Student: The target is an ASCH domain-containing protein from Lentisphaerota: MKVLSVRQPWAWLIVSGFKNIENRTWKTDYRGELFIHASQGFDWTALEWLEQFWEYQTLVCRHFGIRGPSITMRKEEFGAIVGYADLTDCVRNANSIWAMPGCWHWELHRALQLAPIQMKGRLGIFEIPEPEALR

The starting binder is: MLKKELALIAYFLSIATDDMNEEAYLHELTEKQEKIKSQVKELKDKVVSILRNGIEVSEEEFQKIAKEKDRLTKGFKEKN

Tutor: All structures and outcomes here come from computation, not from experiment.

Student: What do Y to H at position 25 and V to L at position 48 do for the binder?

Tutor: The start has no reliable pose to show old contacts. Predicted affinity rises, making this design the reference. H25 meets target L123 and L48 meets target T45, so either may help seat the binder.

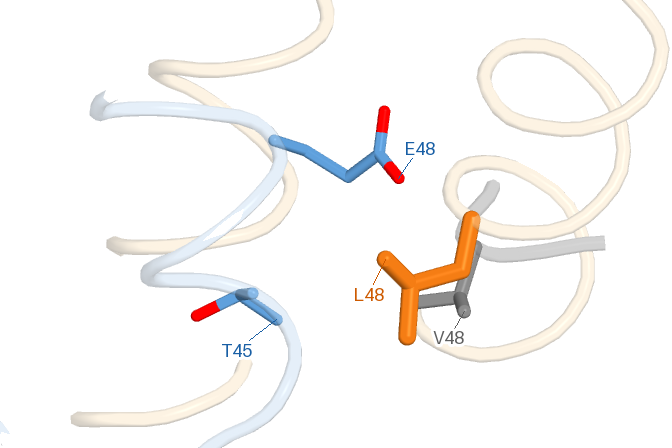
V to L at position 48 near target T45 and E48, with the old side chain gray, the new orange and target residues blue. The close-ups each come from a single predicted structure, whose polar contacts are dashed; the text goes by what most predictions agree on, which may be fewer bonds.

Student: What about D to E at position 19 and R to K at position 52?

Tutor: D19, in the binder's first helix, hydrogen-bonds to target T25, including its backbone; R52, in the second, grazes target E48. Computed binding goes down. The pose becomes uncertain, perhaps because glutamate is too long for those bonds.

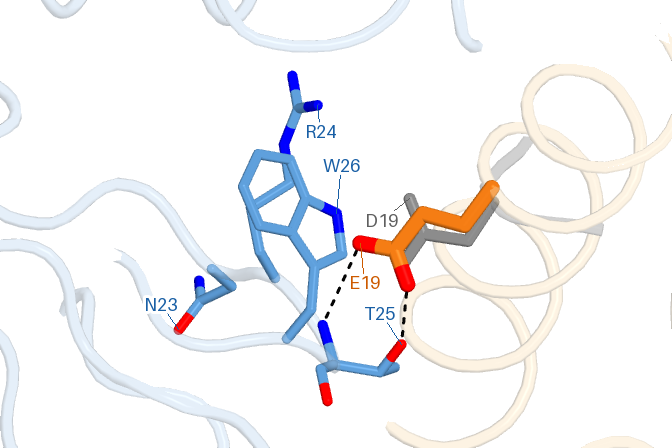
D to E at position 19 near target R24, T25 and W26.

Student: And E to F at position 22, L to F at positions 26 and 48, and L to M at position 51?

Tutor: E22 forms a salt bridge with target R24 and, like binder L26, touches target L123. L48 and L51 meet target T45 and E48, respectively. Predicted affinity falls sharply. No dependable pose remains, possibly reflecting the lost charge pair or aromatic crowding.

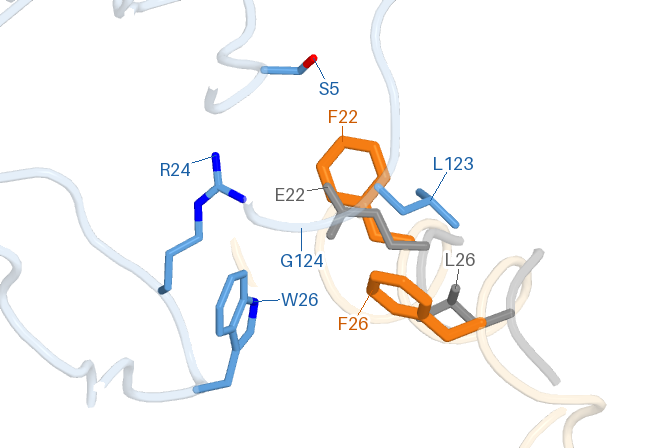
E to F at position 22 and L to F at position 26 near target R24 and L123.

Student: Suppose L to F at position 26 comes with L to Y at position 48?

Tutor: These leucines rest against target L123 and T45. Predicted binding is greatly reduced. Placement is uncertain, suggesting that at least one site accommodates a rigid ring poorly.

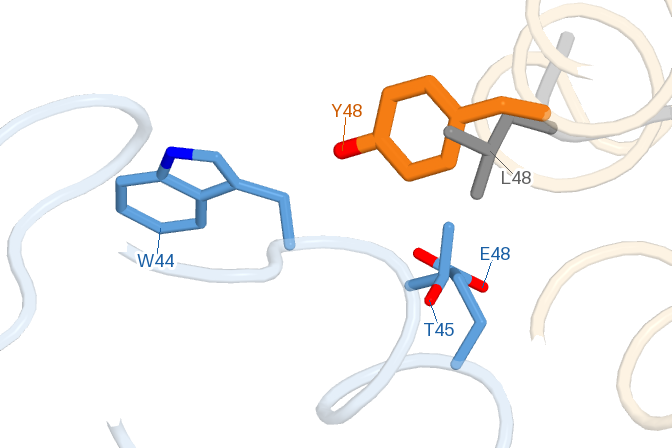
L to Y at position 48 near target W44, T45 and E48.

Student: How about A to V at position 7 and D to E at position 19?

Tutor: A7 lies against target E48 and W49, while D19 bonds to target T25. Computed binding drops steeply, with no settled pose. Either larger side chain could disturb a close fit.

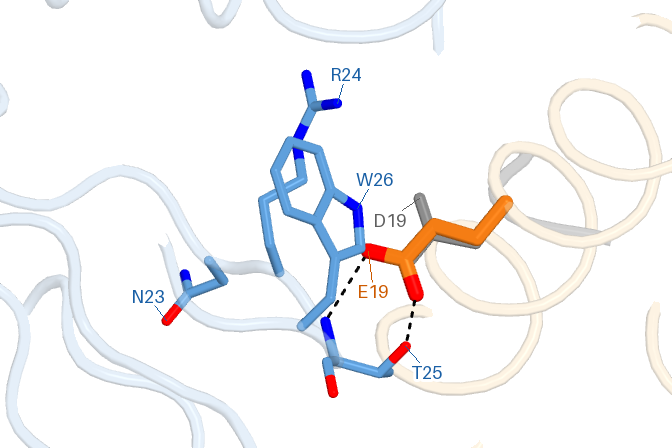
D to E at position 19 beside target N23 through W26.

Student: What follows K to R at position 3, A to R at position 10, Y to E at position 11 and R to Q at position 52?

Tutor: K3 pairs with target E51, A10 touches target T45, and R52 grazes target E48. Y11 contacts target W10, W49 and M100 and hydrogen-bonds to target N23. Predicted affinity falls heavily. The pose is unresolved; placing charges beside that hydrophobic patch may be costly.

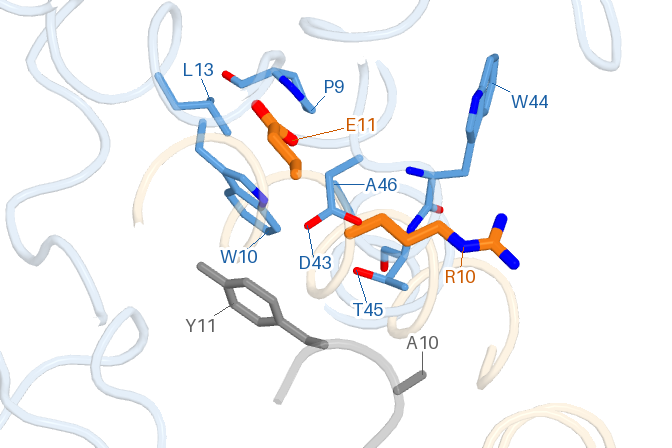
Y to E at position 11 and A to R at position 10, overlaid on the reference pose near target W10 and T45.

Student: And Y to L at position 11, D to E at position 19, L to P at position 48 and L to F at position 51?

Tutor: Y11 occupies that patch, D19 holds target T25, and the leucines meet target T45 and E48. Predicted binding is much reduced, without a trustworthy pose. Proline may disrupt the second helix, though its effect is not isolated.

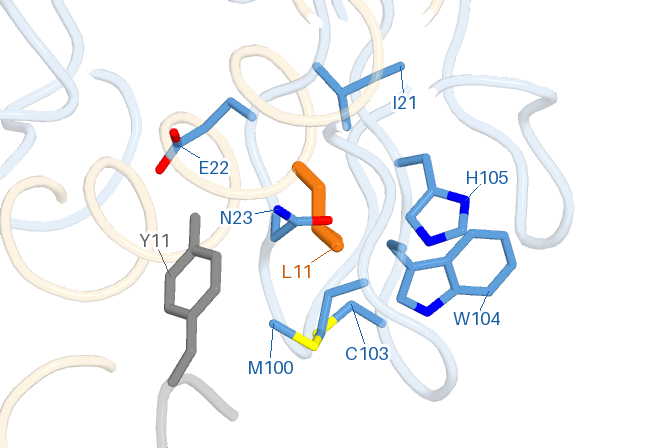
Y to L at position 11, overlaid on the reference pose near target N23 and M100.

Student: What about L to Q at position 8 and D to E at position 18?

Tutor: L8 touches target W49, M100 and P101; D18 forms a salt bridge with target R7. Computed binding goes up greatly, and this becomes the reference. Q8 retains target M100, and E18 lies against target R7 without the bridge. These contacts do not explain the gain.

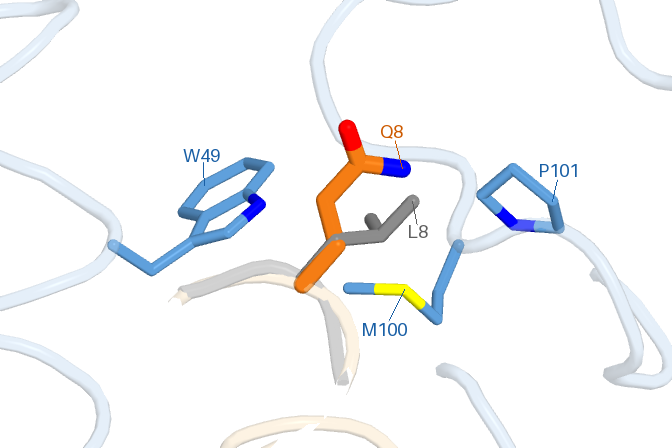
L to Q at position 8 near target W49, M100 and P101.

Student: How do A to K at position 7 and L to V at position 48 fare?

Tutor: A7 adjoins target E48 and W49, and L48 adjoins target T45. Predicted affinity falls sharply. K7 gains a salt bridge to target E51 but leaves W49, V48 scarcely reaches target T45, and binder K4 loses target Q52. Lost packing probably outweighs the new charge pair.

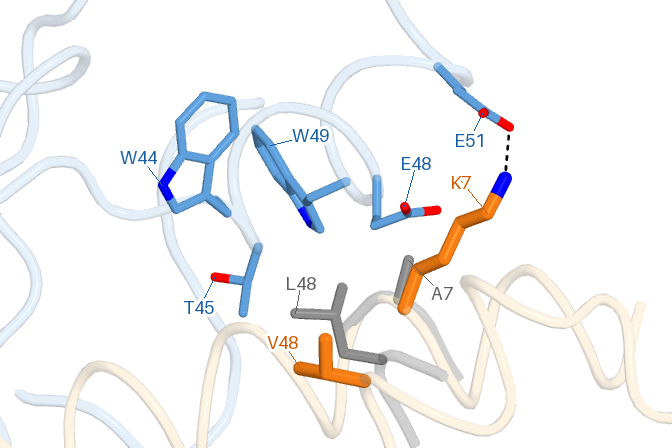
A to K at position 7 and L to V at position 48 near target T45, W49 and E51.

Student: And D to W at position 19 with L to Q at position 51?

Tutor: D19 bonds to target T25 and touches target W26; L51 meets target E48. Computed binding goes far down. Q51 keeps its contact and binder E22 gains a hydrogen bond to target W26, but W19 merely leans on target T25. Losing aspartate's bonds is a plausible cause.

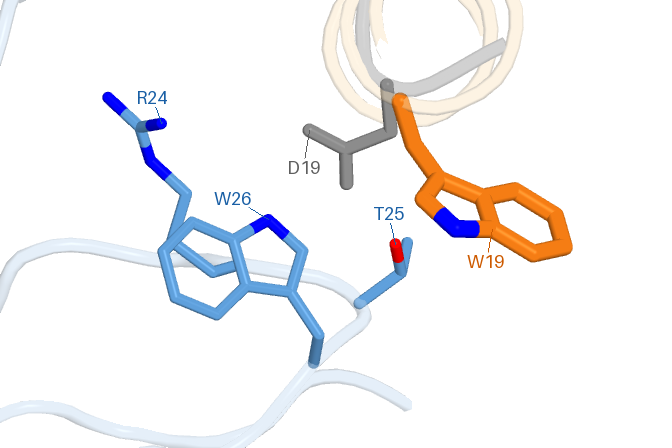
D to W at position 19 near target R24, T25 and W26.

Student: What of Y to V at position 11, E to R at position 18, R to K at position 52 and E to L at position 68?

Tutor: Y11 contacts the hydrophobic patch and target N23, E18 meets target R7, and R52 brushes target W44 and E48. E68, in the third helix, has no lasting contact. Predicted binding is improved, giving a new reference. V11 keeps the patch, loses target N23 and adds target T45, so a compact hydrophobic residue seems sufficient. R18 lies against target R24, K52 grazes target E48, and L68 stays free. Yet R18 sits near like charges, and binder Q8, F12 and I15 shed contacts, so the gain has no clear explanation.

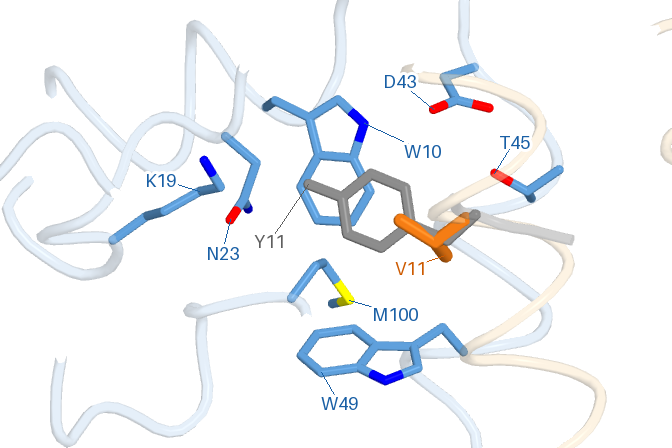
Y to V at position 11 near target W10, T45, W49 and M100.

Student: Suppose we take D to V at position 19 and L to Y at position 51?

Tutor: D19 engages target T25 and W26, and L51 touches target E48. Predicted affinity drops steeply, leaving no reliable pose. Valine's side chain cannot hydrogen-bond, which may matter alongside tyrosine's bulk.

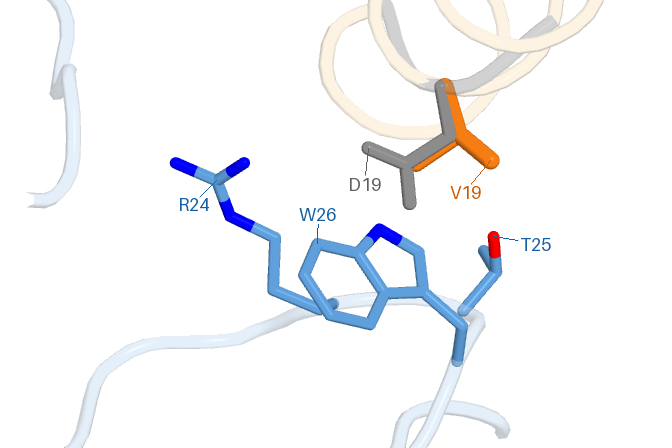
D to V at position 19, overlaid on the reference pose near target T25 and W26.

Student: And A to S at position 7, A to L at position 10, R to E at position 18 and D to G at position 19?

Tutor: The old residues meet target W49, T45, R24 and T25, respectively. Predicted binding is greatly reduced. The binder shifts: S7 and L10 lack stable contacts, E18 reaches target T72 and M73, and G19 brushes target F42 and W44. Crowding at position 10 or losing D19 may dislodge it.

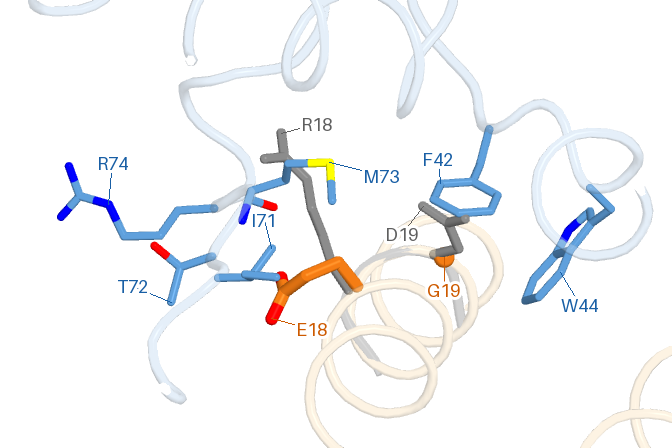
R to E at position 18 and D to G at position 19 near target F42, W44 and M73, with the old binder overlaid on the new pose.

Student: What about R to K at position 18 and K to L at position 77?

Tutor: R18 rests on target R24, and K77 skims target T25. Computed binding goes down. K18 contacts target R7 while staying near positive R24, L77 has no steady partner, and binder I15 regains target R24. Arginine's flat end group may suit that residue better than lysine's amine.

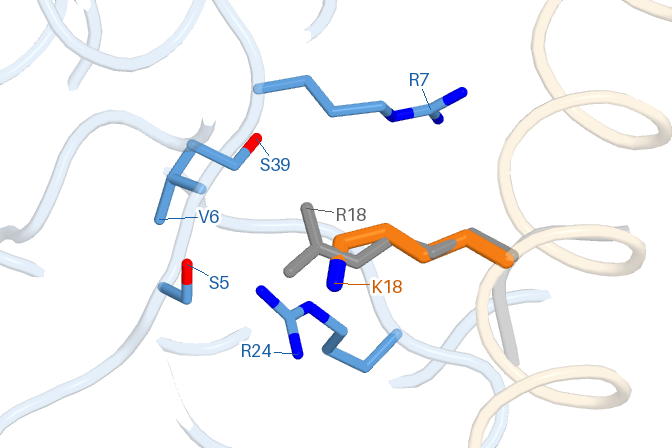
R to K at position 18 near target R7 and R24.

Student: How about F to Y at position 12 and R to T at position 18?

Tutor: F12 covers target G102 and C103, while R18 meets target R24. Predicted affinity falls. Binder Y12 and Q8 add contact with target M100, and T18 hydrogen-bonds to target R7. These gains may not repay leaving target R24.

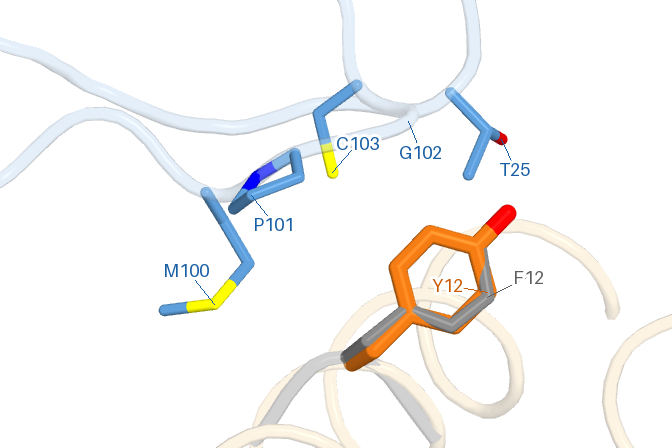
F to Y at position 12 near target M100, G102 and C103.

Student: And K to I at position 4, F to L at position 12, E to L at position 22 and K to L at position 52?

Tutor: K4 touches target Q52, F12 covers target G102 and C103, E22 pairs with target R24, and K52 grazes target E48. Computed binding plunges, and no convincing pose emerges. The missing salt bridge is one possible contributor.

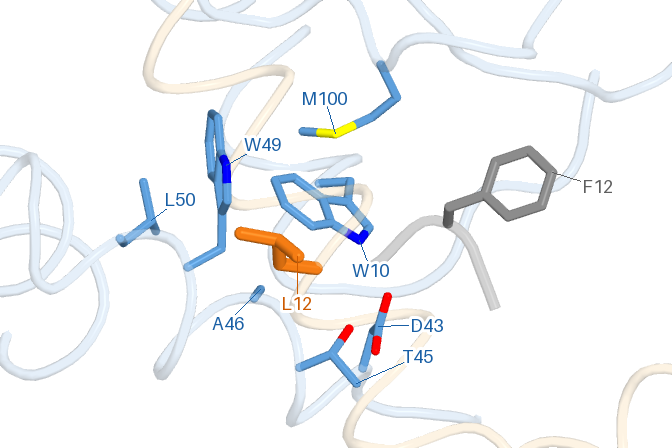
F to L at position 12, overlaid on the reference pose near target W10, W49 and M100.

Student: What do A to S at position 7 and R to M at position 18 do?

Tutor: A7 meets target W49, and R18 meets target R24. Predicted binding is reduced. S7 keeps its contact and M18 touches target R7 and R24, but binder Q8 loses target P101. Removing the like charge evidently does not suffice; serine's polarity might suit the tryptophan poorly.

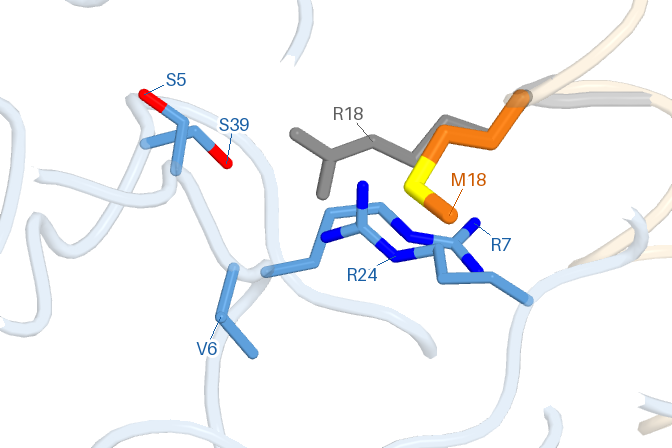
R to M at position 18 near target R7 and R24.

Student: Which design is best overall?

Tutor: The standing reference, with predicted affinity far above the start. It carries forward Q8, V11, R18, H25, L48, K52 and L68: MLKKELAQIAVFLSIATRDMNEEAHLHELTEKQEKIKSQVKELKDKVLSILKNGIEVSEEEFQKIAKLKDRLTKGFKEKN

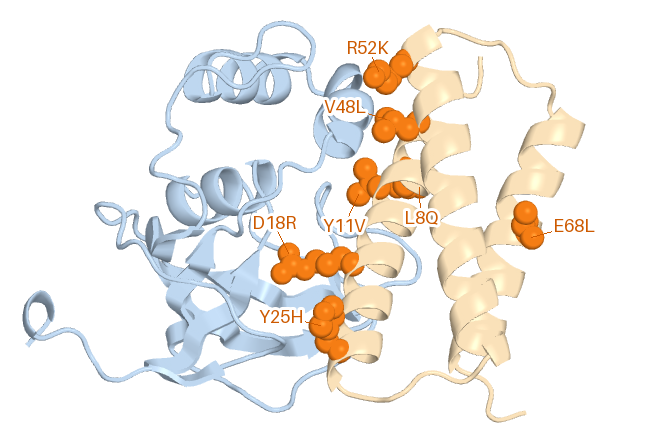
The final complex, with the target pale blue, the binder pale orange and side chains differing from the start as orange spheres.

Student: So what does this target want from a binder?

Tutor: Replacements always come in groups here, so individual preferences are inferences. The predictions favor an interface carried by the first helix, with small A7 and A10 against target W49 and T45, hydrophobic V11 among target W10, W49 and M100, and F12 and I15 near target C103. Binder H25 and L26 cover target L123.

Among polar contacts, they favor D19 bonding to target T25, and E22 and K3 pairing with target R24 and E51. Binder S14, never varied, bonds to target R7 and D43. The best design has arginine at position 18, although charge alone would argue against it. In the second helix, leucines at positions 48 and 51 suit target T45 and E48.

The predictions disfavor designs that replace D19 or E22, enlarge A7 or A10, put a charge at position 11, or bring aromatic rings to positions 26, 48 or 51.